# A nanobody against a Streptomyces ATP-binding cassette domain

The target is an ATP-binding cassette domain-containing protein from Streptomyces, and the sequence used here may cover only one domain. The site consists of two helical stretches and the loops beside them, with exposed hydrophobic side chains bordered by arginines. The binder is a 126-residue nanobody.

Target sequence: FQAFNLLPTLTALENITLPMDIAGRKPDAEWLNRVVETVGLAGRLKHRPTELSGGQQQRVAVARALAARPEIIFGDEPTGNLDSR

Starting nanobody: QVQLVESGGGLVQAGGSLRLSCAVSGRTSGIKMIGWFRQAPGKEREFVAGIFWRDGTLYVADSAKGRFTISRDNAKNSVYLQMDSLKPEDTALYYCAALRRSDDSDDSDDDVELYWGQGTQVTVSS

Predicted complex (target, then binder):
Amino acid sequence: FQAFNLLPTLTALENITLPMDIAGRKPDAEWLNRVVETVGLAGRLKHRPTELSGGQQQRVAVARALAARPEIIFGDEPTGNLDSR
Amino acid sequence: QVQLVESGGGLVQAGGSLRLSCAVSGRTSGIKMIGWFRQAPGKEREFVAGIFWRDGTLYVADSAKGRFTISRDNAKNSVYLQMDSLKPEDTALYYCAALRRSDDSDDSDDDVELYWGQGTQVTVSS
Repeated sequence: FQAFNLLPTLTALENITLPMDIAGRKPDAEWLNRVVETVGLAGRLKHRPTELSGGQQQRVAVARALAARPEIIFGDEPTGNLDSR
Repeated sequence: QVQLVESGGGLVQAGGSLRLSCAVSGRTSGIKMIGWFRQAPGKEREFVAGIFWRDGTLYVADSAKGRFTISRDNAKNSVYLQMDSLKPEDTALYYCAALRRSDDSDDSDDDVELYWGQGTQVTVSS
């Protein structure tokens, strides 16, 4: 796998929003909050990569990839039993 | 413990279609999201499409909009990426990824694990 290329001088949140900052776009705050909660980084947003585990750093990189708001699309497939277990 | 196995990749001509499958096994309770990422040679891994497991919301990156459809089959514990109107720039190694929380009542960041599959190669020729 390619290394995740987090910038060590930036916090986790700054790394997550970096591609949008470079593009001159503001992140959607509600979407960004959902992404951060989904990857489990709410308590680590002000930490720099040197203060994060390798697993947390990977999740920062995933959050960065998700932070640009993708368009919501429902496919033709059934959504199924989301909460059944 | 979550295992992800991708299949369905291959060589296809531009304009063609492929369907990728991600079989999910192991400790599947607590999955928060399953998604597809791809990595072309010399490029960073990028998001393609995903499903937020709790509410079933489907998300597709702008580059795949209108061409790729993500779906799931809960009975088979599988997630699918239908790729239509394929272009040479879609050539990449496609990975399935899962985010899982081990405790549904706790939003602690130490509870979330990220899993990757081995990848399946998609090659689109002109």

Numbering is sequential along each chain and follows no antibody scheme. Every structure and outcome here is computed; none is measured.

At the start, the binder's CDR2 lies across target W31, R34 and T38 and pairs its backbone with target I73. CDR3 covers target V39, R44 and R59, while framework aromatics rest on target V62, A65 and L66. Edits always refer to the binder, and each variant is built from the best design so far.

## CDR2 and the helix around target R34

The first variant is R54E/D55F. Binder R54 has no lasting contact, while D55 forms a salt bridge with target R34. Carrying both edits, the binder is predicted to hold the target about as strongly as the starting design, which stays in place. E54 remains free and F55 packs against target R34, so packing may substitute for the charge pair.

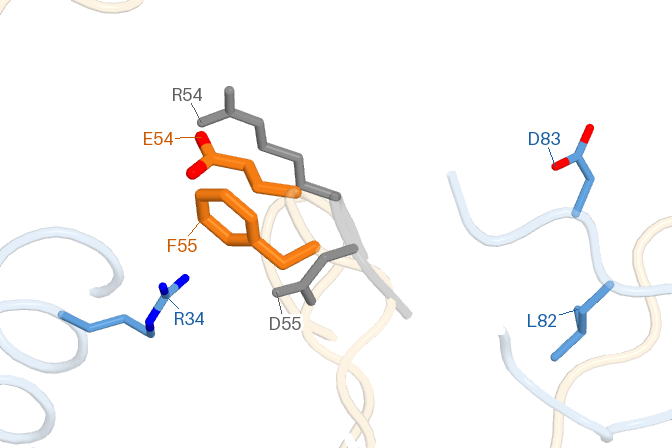
R54E/D55F near target R34, L82 and D83, with old side chains gray, new ones orange and target residues blue. Here and below, any dashes link polar atoms that lie close in one sampled model; a bond that most other predictions lack is treated as absent in the text.

F52L replaces a ring that packs against target W31, R34 and T38. In the prediction, this variant underperforms the starting design. L52 reaches only target T38, suggesting that leucine is too small to span the patch that the flat ring covers.

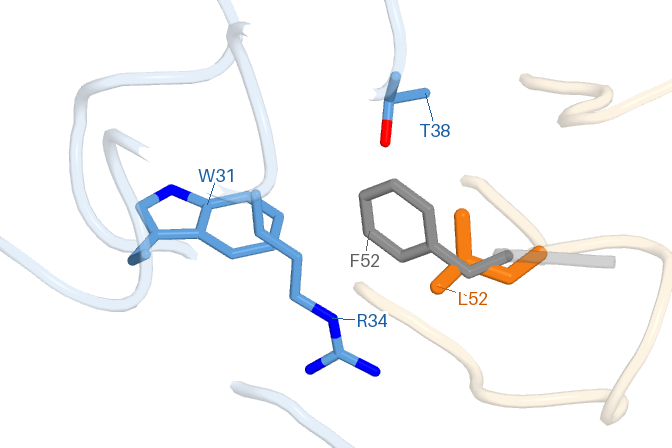
F52L beside target W31, R34 and T38.

L58I alters a residue that packs on target I73 and F74 and shares a backbone hydrogen bond with I73. In a word, the predicted result is worse. The pose shifts and I58 keeps no stable contact. Branching next to the backbone may fit this close pairing poorly, even though size and hydrophobicity are preserved.

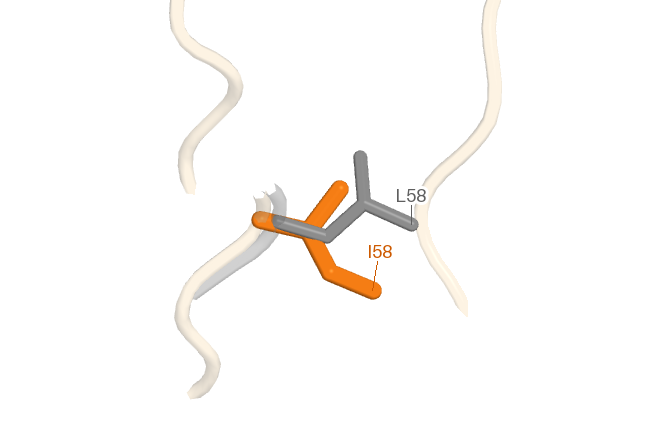
L58I, with the old binder laid onto the new pose and no target residue near enough to draw.

Next comes F52N/R54K/T57E/L99A. Besides the F52 ring and the free R54, it changes T57, which grazes target R34 and I72, and L99, which packs on target T38, V39 and R59. Together these edits sharply lower predicted affinity. No reliable pose emerges. Removing two hydrophobic contacts at once is a plausible cause, though the four edits cannot be separated.

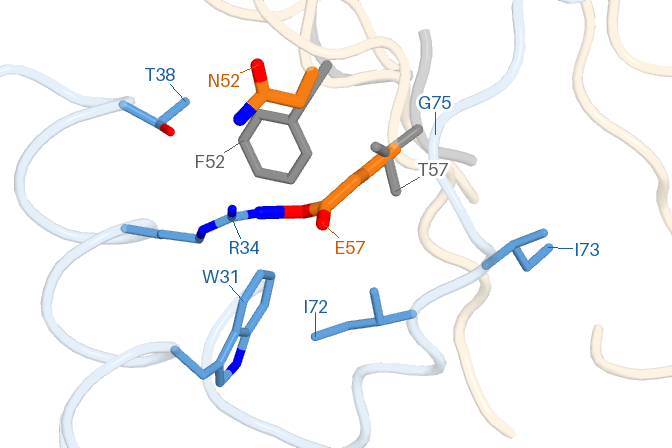
F52N and T57E among target W31, R34, T38, I72 and I73.

D55Y again replaces the aspartate paired with target R34. It is a neutral change for predicted binding and is not kept. Y55 finds no regular partner, so this exposed salt bridge appears dispensable.

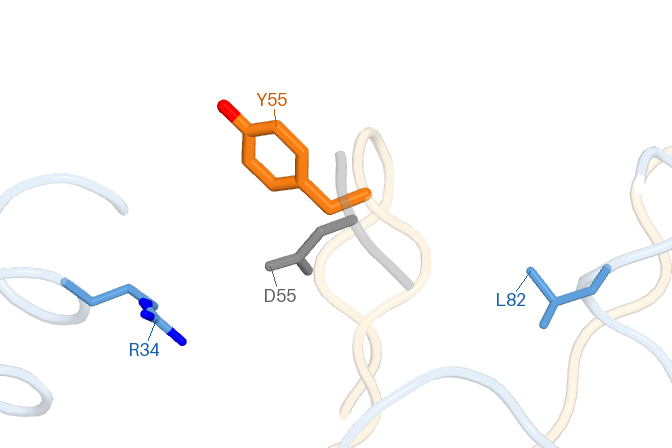
D55Y near target R34 and L82.

F52E/T57W changes the ring over target W31, R34 and T38 and the threonine just within reach of target I72. With this pair, the modelled interaction is weaker than that of the starting design. E52 forms a salt bridge with target R34, and W57 packs on target I72 and F74. These gains apparently fail to repay the lost ring packing and the hydrogen bonds lost from binder K32 and Y59.

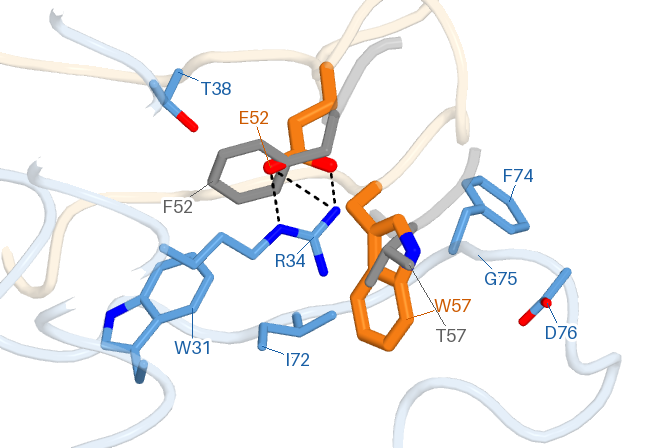
F52E/T57W with target W31, R34, T38, I72 and F74.

T57S removes one methyl group from that lightly touching threonine. The variant is predicted to underperform the starting design. S57 hydrogen-bonds to target R34, but the binder adopts a different pose. The threonine may help shape the loop; its sparse contacts do not explain the result.

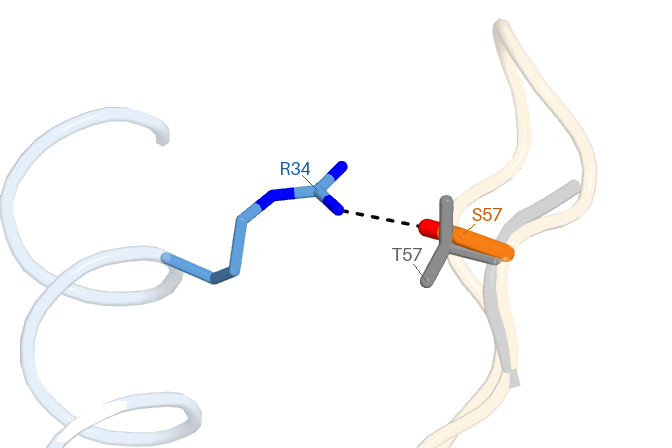
T57S near target R34, with the old binder laid onto the new pose.

F52Y/G56V/Y59S/D110V changes the F52 ring, the uncontacted G56, Y59 (packed on target W31 and I72 and hydrogen-bonded to R34) and D110 (paired with target R44). The one-word prediction is worse. Y52 still covers target W31 and T38, but V56, S59 and V110 only brush the surface. The lost bulk at 59 and lost charge at 110 are both possible causes.

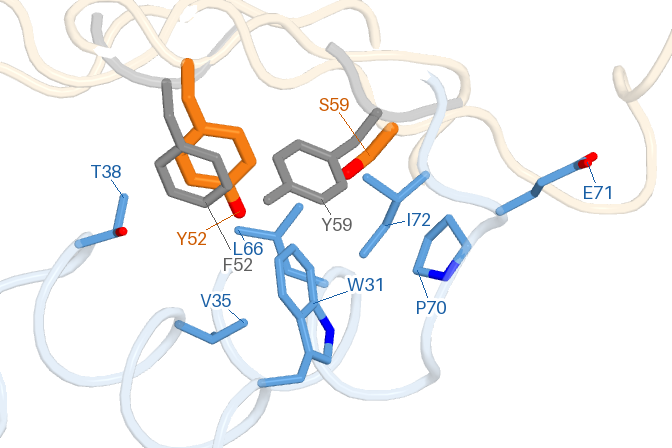
F52Y and Y59S with target W31, T38, L66 and I72.

## CDR3 and the surface around target R59

V112T changes a valine that packs on target V39, G40 and R59 and hydrogen-bonds to R59 through its backbone. The edit raises predicted affinity, and this becomes the best design so far. T112 keeps those contacts except the one with target G40. Binder D110 gains a salt bridge with target R59, while D109 gives up several hydrogen bonds. Threonine has valine's shape with a hydroxyl added, which probably suits this partly polar edge and may let the loop settle differently.

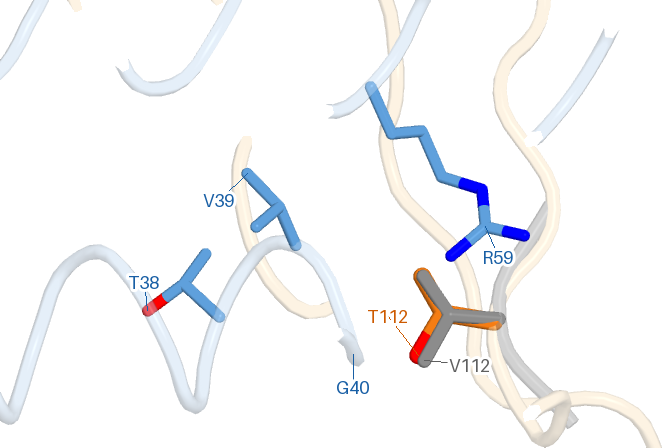
V112T beside target T38, V39, G40 and R59.

D111W replaces an aspartate that only skims target G40. Introduced into the T112 design, it is a large setback for predicted binding. W111 makes no lasting contact, the pose shifts, and binder L58 loses its backbone bond to target I73. The aspartate may support the shape of CDR3, or the indole may simply not fit.

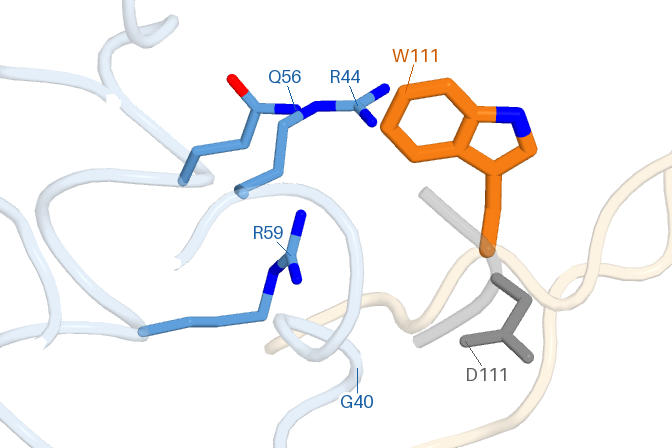
D111W near target G40, R44, Q56 and R59.

F52E/L58Y/D107A/D110N changes the F52 ring, the backbone-paired L58, and two aspartates that now bridge to target R44 and R59, respectively. Carrying all four edits, the binder is expected to interact far more weakly than the best design so far. E52 and A107 sit free, while Y58 and N110 hardly reach target I73 and R59. Contacts fade in both loops, so no single edit can be blamed.

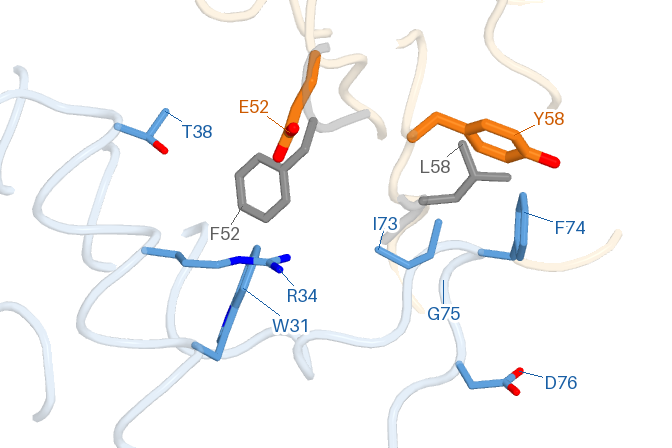
F52E and L58Y with target W31, R34, T38, I73 and F74.

D109W replaces an aspartate resting on target G43 and R44. The variant underperforms the best design so far in the prediction. W109 rests on the same two residues, so the contacts offer no explanation, although a negative charge may be preferable beside the arginine.

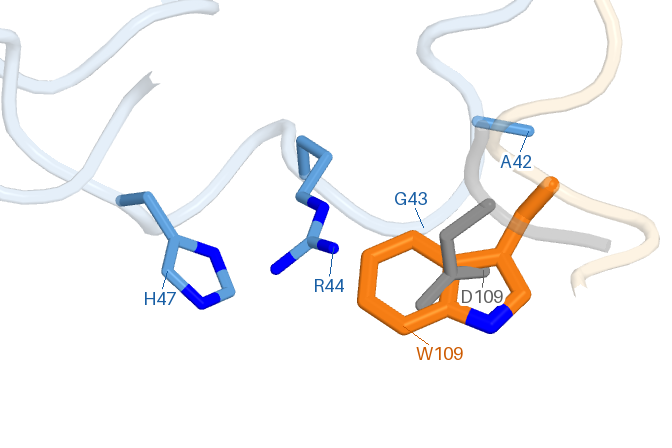
D109W beside target A42, G43, R44 and H47.

L99I/D110G alters the leucine on target T38, V39 and R59 and the aspartate paired with R59. Put in a word, predicted binding is worse. I99 retains target T38 and V39, but neither new residue holds R59, and binder K32 lets go of target E37 and T38. A looser grip on both helical stretches is the likely cost.

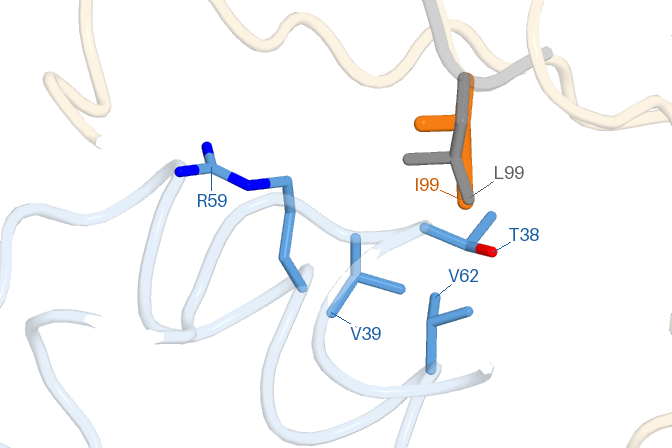
L99I with target T38, V39, R59 and V62.

W53I/T112V replaces a CDR2 tryptophan with no regular target contact and reverses the edit beside target V39 and R59. The pair greatly lowers predicted affinity. In a different pose, I53 is free and V112 packs only on target R59. Since the starting design accommodates valine, the size of the drop suggests that I53 contributes, perhaps through loop shape.

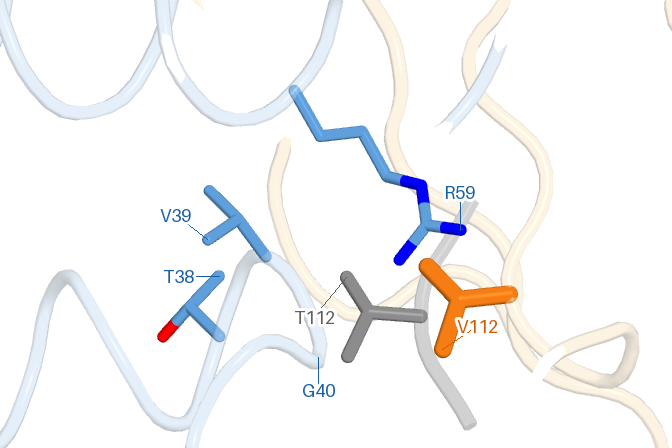
T112V beside target T38, V39, G40 and R59.

## CDR1, CDR2 and the surface from target W31 to D76

M33Q/Y59K changes a methionine on target T38 and L66 and a tyrosine now on target W31, P70 and I72. It is a severe setback for predicted binding. The complex has no dependable pose. Both edits put polar groups against a largely hydrophobic surface, and lysine may also be repelled by target R34.

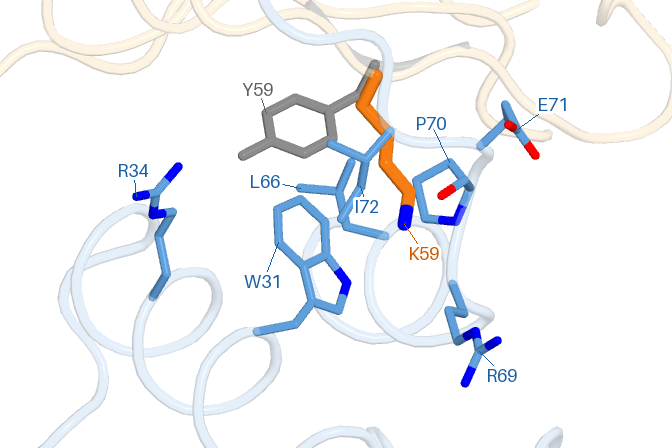
Y59K laid onto the earlier design's pose, near target W31, R34, P70 and I72.

T57D/Y59M changes the same tyrosine and the threonine that brushes target R34, I72, I73 and G75. With these edits, the predicted interaction is stronger, making this the best design so far. D57 bridges to target R34, packs on F74 and hydrogen-bonds to the G75 backbone. M59 keeps contact with target W31 and P70. A short carboxylate seems able to link helix and loop while methionine preserves hydrophobic cover, but neither edit is tested alone.

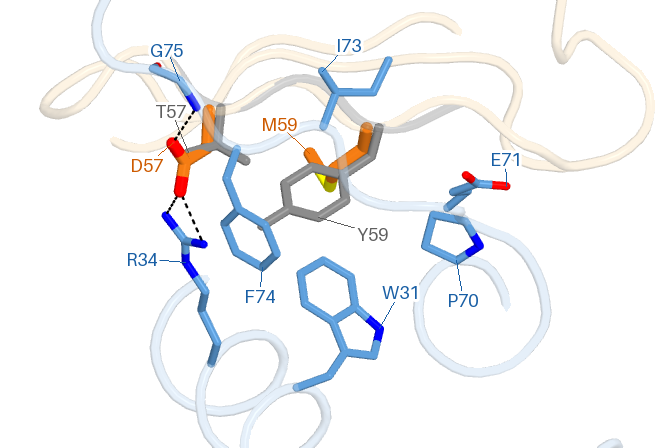
T57D/Y59M with target W31, R34, P70, F74 and G75.

M33F/W53P/D57T/M59W changes M33 on target T38, the free W53, D57 with its links to target R34, F74 and G75, and M59 on target W31 and P70. The variant is predicted to outperform the best design so far and takes its place. F33 packs on target L66, T57 on I73, and W59 on W31 and P70, while P53 remains free.

The backbone pairing also moves: binder L58 now bonds to target F74 instead of I73, and G56 adds a bond to target D76. Larger rings and a proline-stiffened loop may favor this more extensive pairing, though the credit belongs to the set.

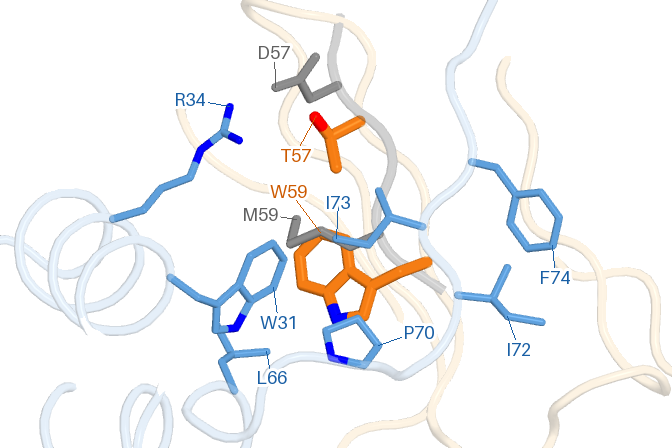
D57T and M59W with target W31, R34, P70, I73 and F74.

W59Y/S102P replaces the tryptophan on target W31 and P70 and a CDR3 serine with no persistent contact. The prediction, in brief, is far worse. Y59 regains its original contacts with target W31, R34 and I72, and P102 stays free. The pose shifts, breaking the bonds from binder L58 to target F74 and from D110 to target R59. Tryptophan may support the new pairing, or proline may distort CDR3.

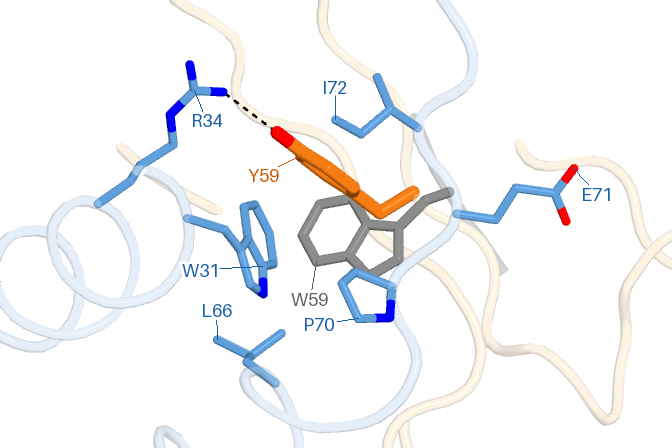
W59Y near target W31, R34, P70 and I72.

F52G/R101M removes the ring over target W31, R34 and T38 and replaces an arginine with no stable partner. This lowers predicted affinity steeply. Neither new residue holds the target, and the shifted pose loses both CDR2 backbone bonds, to target F74 and D76. The missing ring is the likelier cause, given the result with F52L, although R101M may contribute.

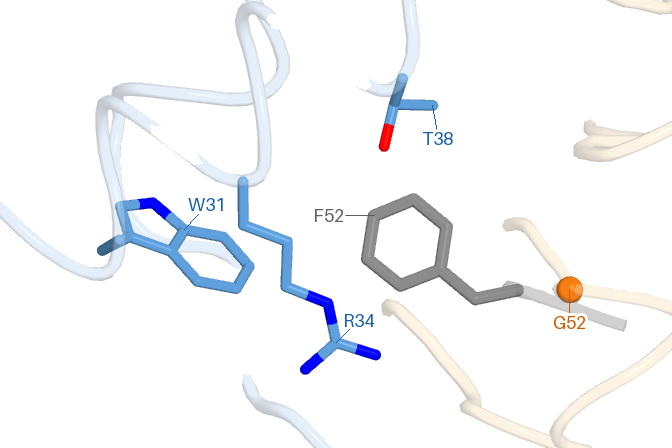
F52G beside target W31, R34 and T38.

## The whole interface

The best design overall carries M33F/W53P/Y59W/V112T relative to the start, with position 57 back at threonine. It is predicted to bind far better than the starting nanobody, and its interface is modelled with confidence.

Final nanobody: QVQLVESGGGLVQAGGSLRLSCAVSGRTSGIKFIGWFRQAPGKEREFVAGIFPRDGTLWVADSAKGRFTISRDNAKNSVYLQMDSLKPEDTALYYCAALRRSDDSDDSDDDTELYWGQGTQVTVSS

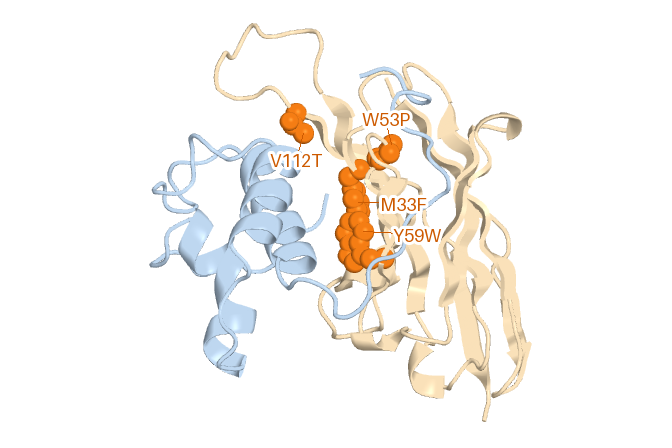
The final complex, with the target pale blue, the binder pale orange and side chains that differ from the start as orange spheres.

The predictions favor hydrophobic cover of the target's helices. Binder position 52 does best with phenylalanine over target W31, R34 and T38, and every variant replacing it scores worse. Position 59 suits a large hydrophobic side chain against target W31 and P70, with tryptophan in the best design. Binder F33 and F47 cover target L66, and L99, L114 and W116 continue the packing across target V39, R59 and V62.

Along the target's I73 to D76 stretch, the predictions favor backbone pairing through binder G56 and L58, with threonine at 57, or aspartate alongside M59. Around target R44 and R59, they favor threonine at binder 112 and keeping the aspartates at 109 to 111. The salt bridge from binder D55 appears optional.

The changes to avoid are isoleucine at 58, serine at 57 and tryptophan at 109 or 111, each predicted to weaken binding on its own. Polar replacements at 33, 52 and 59 also look unfavorable, though they appear only in combinations. Residues that scarcely touch the target deserve care too, since they may hold the loops in position.